The target was tail protein X from Fusobacterium, or possibly one domain of it, and the binder was an antibody Fv.

Target sequence: MKNELDTKVNVYITENGDTWDKVSYKVYGHGRMAAMLFHENPDFSSVVIFEDGVMLICPEEKRERSKELPEWIS

Starting design: VH: QVQLVQSGAEVKKPGASVKVSCRASGYTFTYYAISWVRQAPGQGLEWMGWIQPKDGNTDYSQKLQGRVTMTTDTSTNTVYMELRTLQSDDTAVYYCARDNAFGGGGGSYQLFSVWGQGTTVTVSS VL: DVVMTQSPLSLPVTLGQPASISCRSSQSLLDSYGLYLLNWFQQGPGQSPRRLIYKASVRSSGVPDRFSGSGSGTDFTLKISRVEAEDVGVYYCMQGLQSRATFGGGTKVEIK

Predicted starting complex, target first:
Amino acid sequence: MKNELDTKVNVYITENGDTWDKVSYKVYGHGRMAAMLFHENPDFSSVVIFEDGVMLICPEEKRERSKELPEWIS
Amino acid sequence: QVQLVQSGAEVKKPGASVKVSCRASGYTFTYYAISWVRQAPGQGLEWMGWIQPKDGNTDYSQKLQGRVTMTTDTSTNTVYMELRTLQSDDTAVYYCARDNAFGGGGGSYQLFSVWGQGTTVTVSS
Amino acid sequence: DVVMTQSPLSLPVTLGQPASISCRSSQSLLDSYGLYLLNWFQQGPGQSPRRLIYKASVRSSGVPDRFSGSGSGTDFTLKISRVEAEDVGVYYCMQGLQSRATFGGGTKVEIK
Repeated sequence: MKNELDTKVNVYITENGDTWDKVSYKVYGHGRMAAMLFHENPDFSSVVIFEDGVMLICPEEKRERSKELPEWIS
Repeated sequence: QVQLVQSGAEVKKPGASVKVSCRASGYTFTYYAISWVRQAPGQGLEWMGWIQPKDGNTDYSQKLQGRVTMTTDTSTNTVYMELRTLQSDDTAVYYCARDNAFGGGGGSYQLFSVWGQGTTVTVSS
Repeated sequence: DVVMTQSPLSLPVTLGQPASISCRSSQSLLDSYGLYLLNWFQQGPGQSPRRLIYKASVRSSGVPDRFSGSGSGTDFTLKISRVEAEDVGVYYCMQGLQSRATFGGGTKVEIK
């Protein structure tokens, strides 16, 4: 993994029909940050489906550099 | 349905003040900033300022700083814009527009998703 | 303040033909998050403005797909692929990046 220090995007402006999971996919490329997005944006905690124009704080995704790989299999 | 309904037309003399209301419905009032934009006859659009209903924070255009005050009444989901010391070049249609929602406070990105019907203010001697 | 310059100022078009409106900003509209906060509005005769496009290229809900926005940096374009009678009116671009929005001077679209 080459860019261990650079997970960008601190703000996302929603589009009509976005959900927390969809925003996670759009911002981070996967759904795993949906819960973090929800917790970092408590003013919108009752929203299930967004209108356009909601500005969400998108925290930097933390990843384990030293423990991850690879221990895995082979 | 998201709606912004504005108060009726006003005719004023130079030096007077005008206070225009904008009542919001169909969405969570405190989630979105409201901007005011005006349009002089035959002219383009000019941003005046915004207010965030959640905390009352405002920002006004430099041209109007000192003459404009925006307030809210969250019990009626209404924003007010007051323009003081009116001059003839303040004659315009005044619009309120729903701006962006921002969970950390004020609205720094302006998107104007929904507009009110406009309020004509005429200033004549 | 960011100056927004539209062209043309007047655009007579034949029904069913394409139309293209240009908007240029005095500085880049790219924010620190990689977004272009350029908006397009339509104002029909005697009506309030209506947002057509935000984030340079995203259509607002209910806007027909004959409207499209494109561009980057300082140069942006609104296209109408097939003009209809209801499309007459004045079109404005607006920058929403700086906390004090500024509008282009407008482009009047008429059927001719």

The site comprised the strands at N10 to T14 and D52 to M55, with neighbouring loops that supplied F44 and the acidic E15, D43 and E51. Target residues carry no prefix here, while H: and L: mark the antibody's heavy and light chains, each numbered sequentially.

In the starting design, CDR-H3 lay against G53 to M55, CDR-H1 reached the loop around F44, and the light chain covered V9 to E15. All structures and binding changes described here were computed for each variant, not measured.

## Variant 1: L:S32N

L:S32N was predicted to be neutral, and the starting design stayed. Neither serine nor the longer asparagine made a consistent target contact from this CDR-L1 position, which probably explains the indifference.

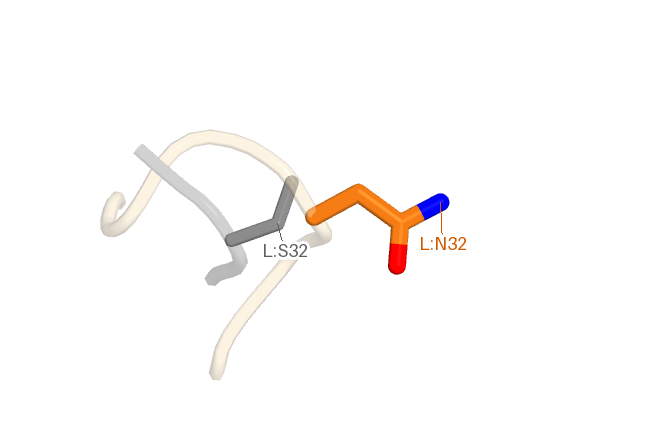
L:S32N, with the old side chain gray and the new one orange; target residues, blue in other close-ups, are too distant to be drawn. Only one of the repeated predictions is pictured each time, with dashes for its possible hydrogen bonds; the text counts only contacts that most of the models share.

## Variant 2: H:Y32S and L:Y54Q

Together, H:Y32S and L:Y54Q scored below the starting design and were dropped. H:Y32 in CDR-H1 had grazed E51 to V54, and the framework residue L:Y54 had rested against D52. The variant could not be placed reliably on the target. Losing both rings may have left this region poorly covered, but their effects could not be separated.

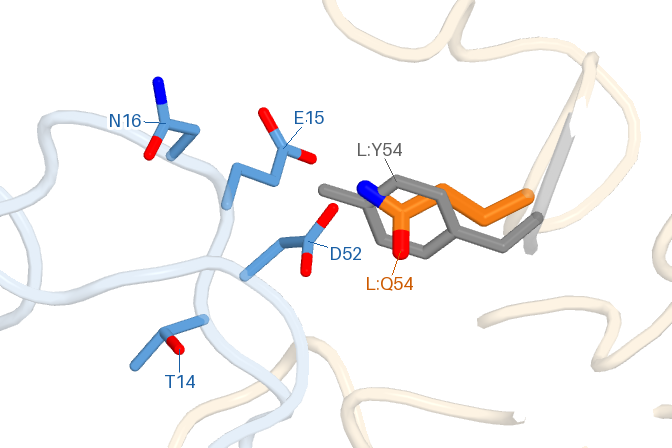
L:Y54Q, overlaid on the earlier pose beside target T14, E15, N16 and D52.

## Variant 3: H:A101D

The H:A101D variant was predicted to bind worse and was discarded. This CDR-H3 alanine had tucked against F44 and V54 while its backbone hydrogen-bonded to those of G53 and M55. No dependable pose emerged with aspartate. A charge would probably be costly to bury in that hydrophobic spot, and the extra bulk could disturb the backbone pairing.

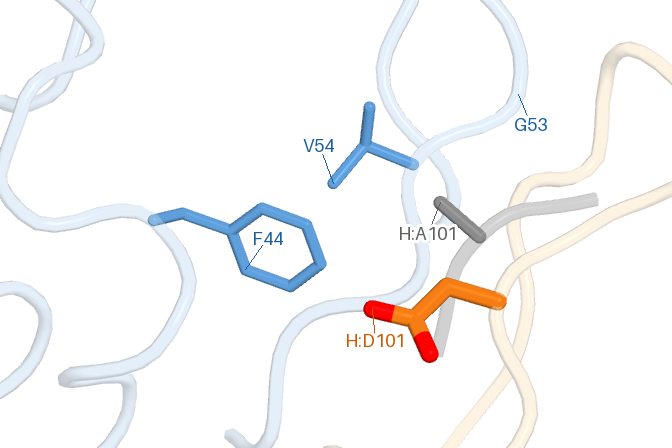
H:A101D, overlaid on the earlier pose with target F44, G53 and V54.

## Variant 4: H:Y31L

H:Y31L scored level with the starting design and was not kept. The CDR-H1 tyrosine had leaned on F44 and hydrogen-bonded to S46 and the D43 backbone. Leucine packed against D43 and F44 without those bonds, suggesting that hydrophobic contact was enough here.

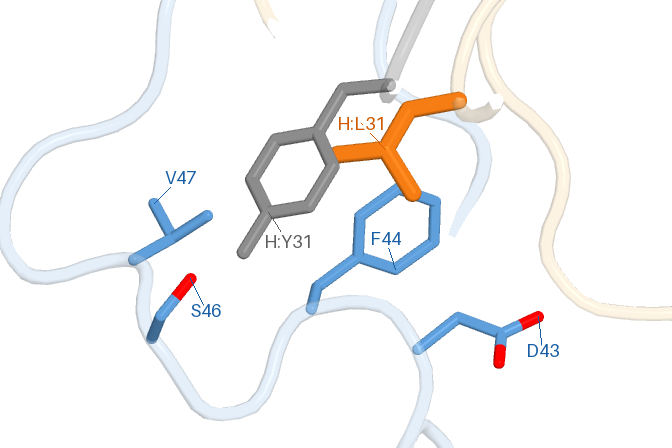
H:Y31L beside target D43, F44, S46 and V47.

## Variant 5: H:S108Y

H:S108Y was predicted to be beneficial, giving a new best design so far. The serine in CDR-H3 had no regular partner on the target, and tyrosine only brushed M55. So light a contact hardly explains the gain; the ring may instead have influenced how the loop sat.

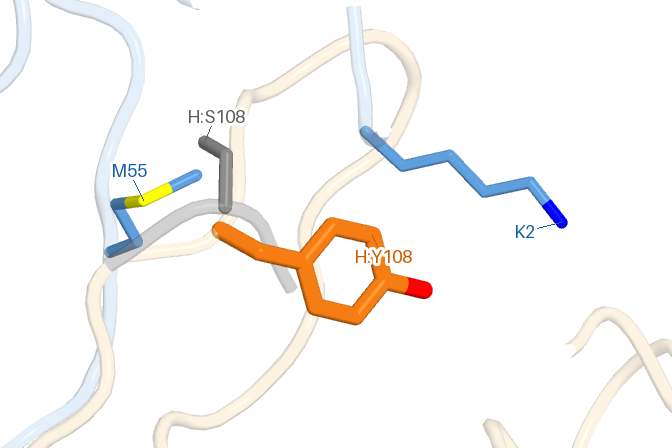
H:S108Y near target K2 and M55, with the old binder overlaid on the new pose.

## Variant 6: H:N100V and H:F102N

Adding H:N100V and H:F102N gave a variant that scored above the best design so far, and both were carried forward. Within CDR-H3, H:V100 skimmed G53 and M55 just as the asparagine had. H:F102 had by then only grazed F44, whereas H:N102 settled against M55. Either that closer fit or valine's preference for an extended backbone could have helped.

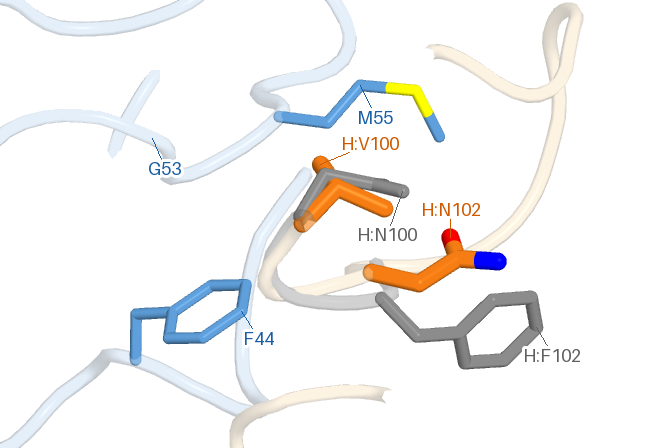
H:N100V and H:F102N with target F44, G53 and M55.

## Variant 7: H:N102S and L:V58A

The pairing of H:N102S with L:V58A was predicted to be strongly deleterious and was rejected. H:N102 had lain against M55, and L:V58 in CDR-L2 against E15. Shortening both may have removed packing in separate parts of the site, although the resulting pose was too uncertain to show this.

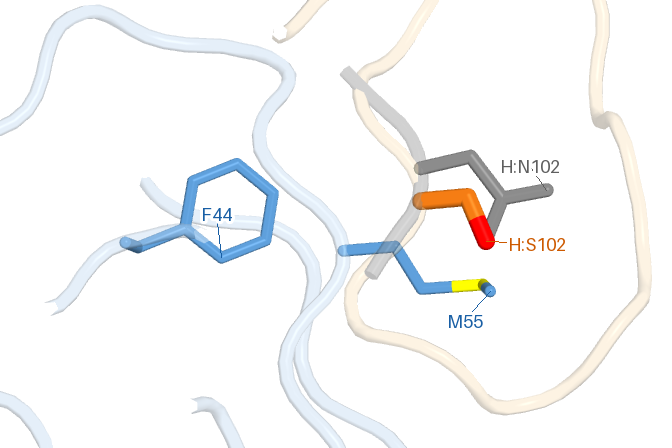
H:N102S beside target F44 and M55.

## Variant 8: H:N102R and L:Y33I

With H:N102R and L:Y33I, predicted binding was about unchanged, and neither was retained. Arginine preserved the contact with M55, plausibly through its aliphatic stem. In CDR-L1, isoleucine still touched N10 and Y12, but lacked the tyrosine's packing against V11 and V27 and its hydrogen bond to the V11 backbone. Elsewhere, L:K55 gained packing against E15, while H:Y31 lost its bond to S46 and H:Y109 its contact with M55.

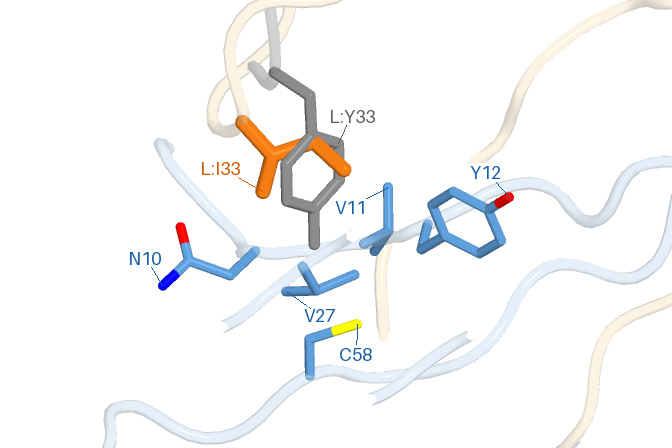
L:Y33I among target N10, V11, Y12, V27 and C58.

## Variant 9: H:Y109F and L:Y54H

H:Y109F combined with L:Y54H scored far below the best design so far and was set aside. H:Y109 in CDR-H3 had spanned V11, I13 and M55, while L:Y54 had covered E15 and D52. With no trustworthy pose, the missing hydroxyl and the smaller, more polar histidine both remained possible causes. Variant 2 had also replaced L:Y54 and fallen, which was suggestive but did not isolate it.

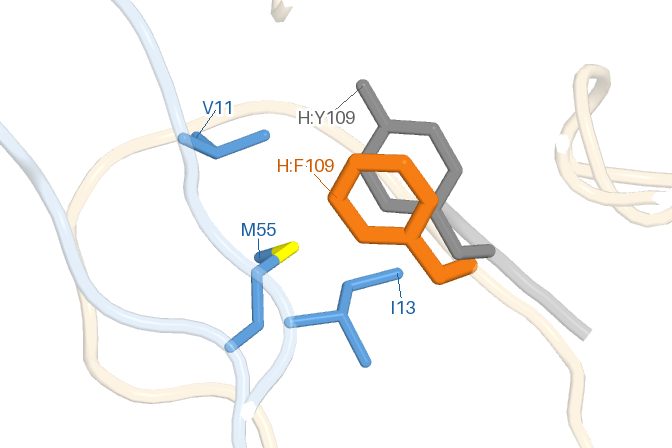
H:Y109F, overlaid on the earlier pose with target V11, I13 and M55.

## Variant 10: H:R98H and L:S32Y

The variant carrying H:R98H and L:S32Y was predicted to bind much worse and was dropped. H:R98 in CDR-H3 had formed a salt bridge with E51, which a shorter, mostly uncharged histidine would struggle to maintain. L:S32 had come to brush N10 and V11, so tyrosine might have crowded that strand. No reliable placement was available to distinguish these explanations.

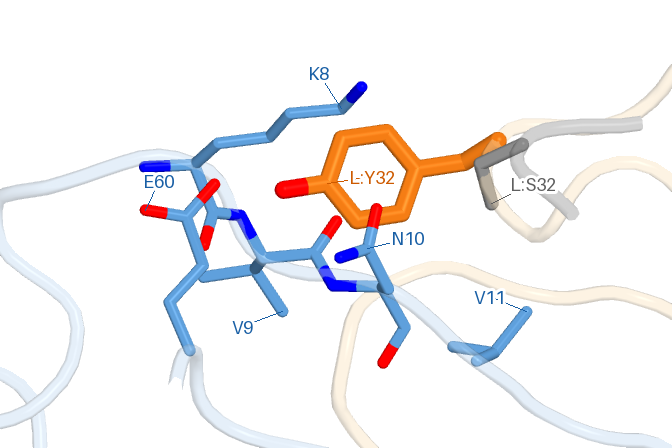
L:S32Y, overlaid on the earlier pose near target K8 to V11 and E60.

## Variant 11: L:S32N

Tried again on the updated background, L:S32N was predicted to be neutral and was not adopted. The serine's faint contact with N10 and V11 disappeared, apparently at little cost, and asparagine found no lasting partner.

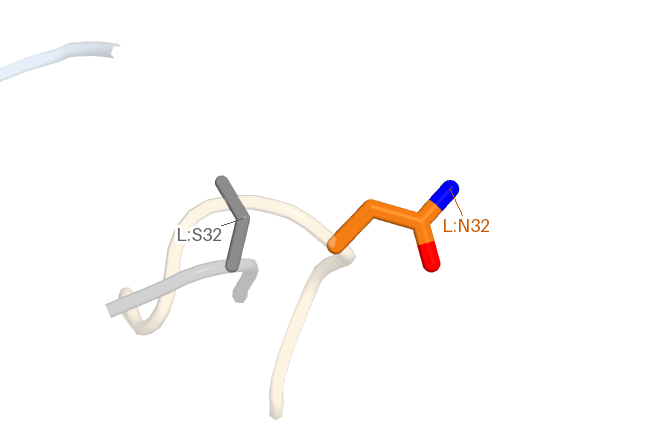
L:S32N, with the old binder overlaid on the new pose and no target residue near enough to draw.

## Variant 12: H:A33G and L:S32N

H:A33G together with L:S32N scored above the best design so far, and both were kept. The CDR-H1 position made no consistent target contact as alanine or glycine, and L:N32 again gave up the serine's light touch. H:V100, however, now packed against I13, G53 and V54. Since L:S32N alone had been neutral, the gain pointed to H:A33G, by itself or in combination. Removing the methyl group may have let CDR-H3 settle closer.

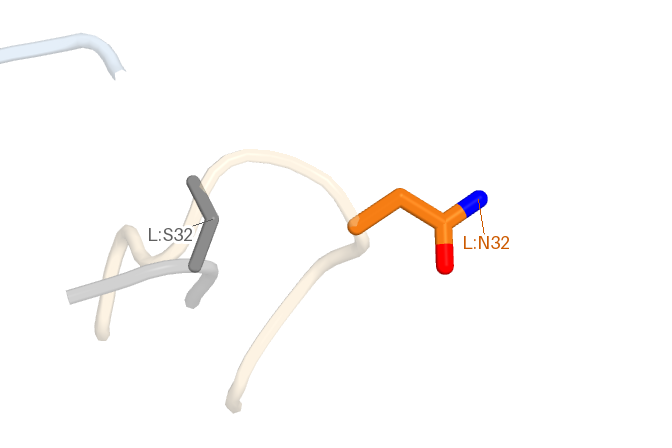
L:S32N in the paired variant, with the old binder overlaid on the new pose and no target residue in drawing range.

## Variant 13: H:Y31K, H:Y32R, H:R98T and L:L35D

The combination of H:Y31K, H:Y32R, H:R98T and L:L35D was predicted to be highly deleterious and was discarded. It removed the ring against F44, the ring grazing E51 to V54, and the arginine paired with E51. It also put a charge where L:L35 in CDR-L1 had met the hydrophobic V11 and I13. Any of these could have hurt, and the complex was too uncertain to interpret.

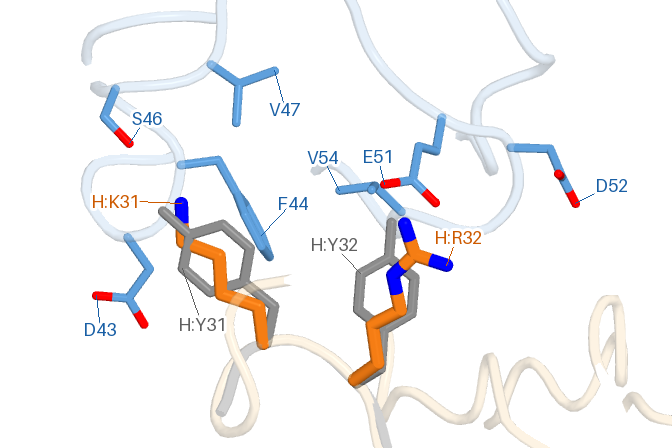
H:Y31K and H:Y32R, overlaid on the earlier pose near target residues including D43, F44, E51 and D52.

## Variant 14: H:G104S, H:F112M, L:D31L and L:Y33F

With H:G104S, H:F112M, L:D31L and L:Y33F, the antibody was predicted to bind better, and all four were carried forward. In CDR-H3, H:S104 made a backbone hydrogen bond to D43 where glycine had no stable contact, while H:M112 stayed off the target like its predecessor.

In CDR-L1, L:L31 packed against V11, a hydrophobic partner the aspartate had not engaged. L:F33 lost the tyrosine's contact with V11, but L:N32 gained a hydrogen bond to that residue's backbone. L:K55 also added packing against E15, while H:V100 lost its recently acquired packing. The new contacts presumably outweighed the losses, though no single mutation could be credited.

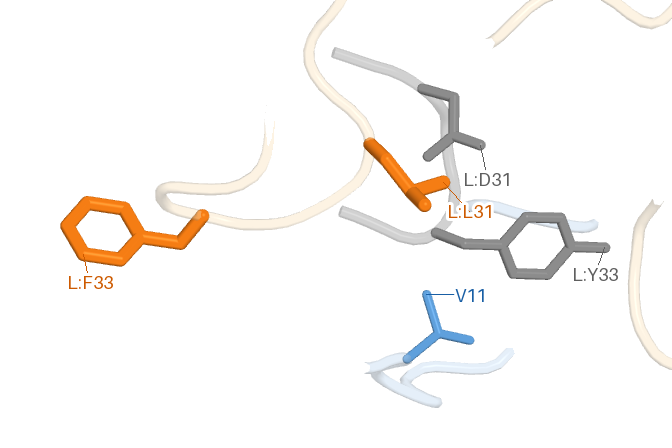
L:Y33F and L:D31L near target V11, with the old binder overlaid on the new pose.

## Variant 15: H:G106D and L:L35I

H:G106D plus L:L35I scored on a par with the best design so far and was not taken up. Aspartate in CDR-H3 merely brushed M55, as glycine had. L:L35 no longer made regular contact, whereas isoleucine reached Y12, and L:F33 picked up C58. These gains may have been offset as H:Y31 lost its bond to S46 and L:L37 left I13.

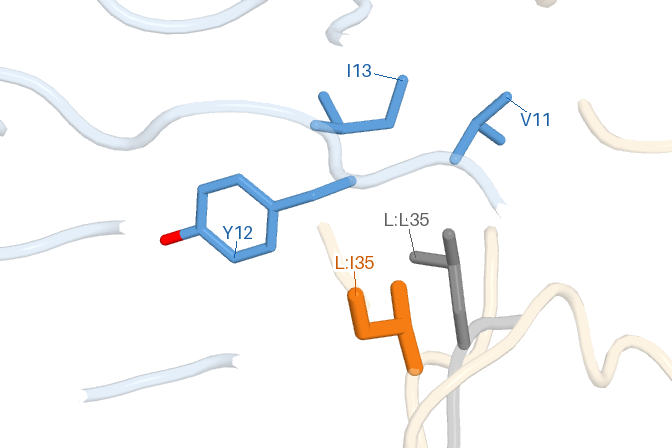
L:L35I beside target V11, Y12 and I13.

## The final design and what the target favored

Variant 14 was the best overall, carrying H:A33G, H:N100V, H:F102N, H:G104S, H:S108Y, H:F112M, L:D31L, L:S32N and L:Y33F. It scored far above the start, with moderate confidence in its predicted interface.

Final design: VH: QVQLVQSGAEVKKPGASVKVSCRASGYTFTYYGISWVRQAPGQGLEWMGWIQPKDGNTDYSQKLQGRVTMTTDTSTNTVYMELRTLQSDDTAVYYCARDVANGSGGGYYQLMSVWGQGTTVTVSS VL: DVVMTQSPLSLPVTLGQPASISCRSSQSLLLNFGLYLLNWFQQGPGQSPRRLIYKASVRSSGVPDRFSGSGSGTDFTLKISRVEAEDVGVYYCMQGLQSRATFGGGTKVEIK

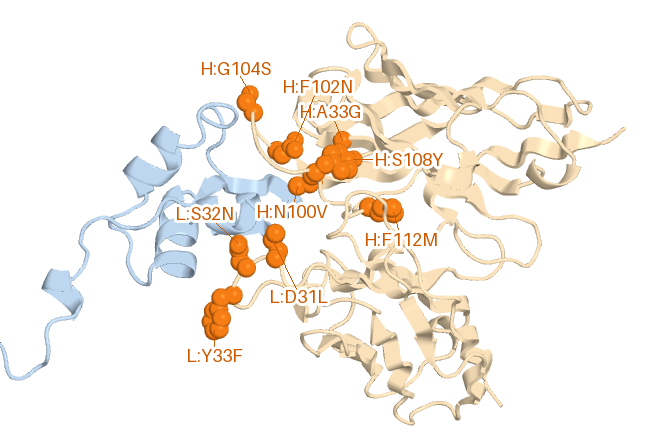
The final complex, with the target pale blue, the binder pale orange and side chains that differ from the start as orange spheres.

The predictions favored a CDR-H3 whose backbone paired with G53 and M55, with a small nonpolar residue, H:A101, against F44 and V54. M55 was covered by H:Y109 and H:N102, where arginine also appeared acceptable. Tyrosine at H:108 was the only mutation predicted to help on its own, and glycine at H:33 seemed to help indirectly. Hydrophobic side chains met the other strand, L:L31 at V11 and L:L37 at I13, while either tyrosine or leucine at H:31 served for F44.

Around this core, the best model paired the target's acids with basic residues: H:K54 with D43, H:R98 with E51, L:R51 with D52 and L:K55 with E15. The predictions argued most directly against aspartate at H:101. With less certainty, because the mutations came in groups, they also disfavored replacing H:R98 or L:Y54, shortening H:N102 and L:V58 together, and placing charges against the hydrophobic F44, V11 and I13.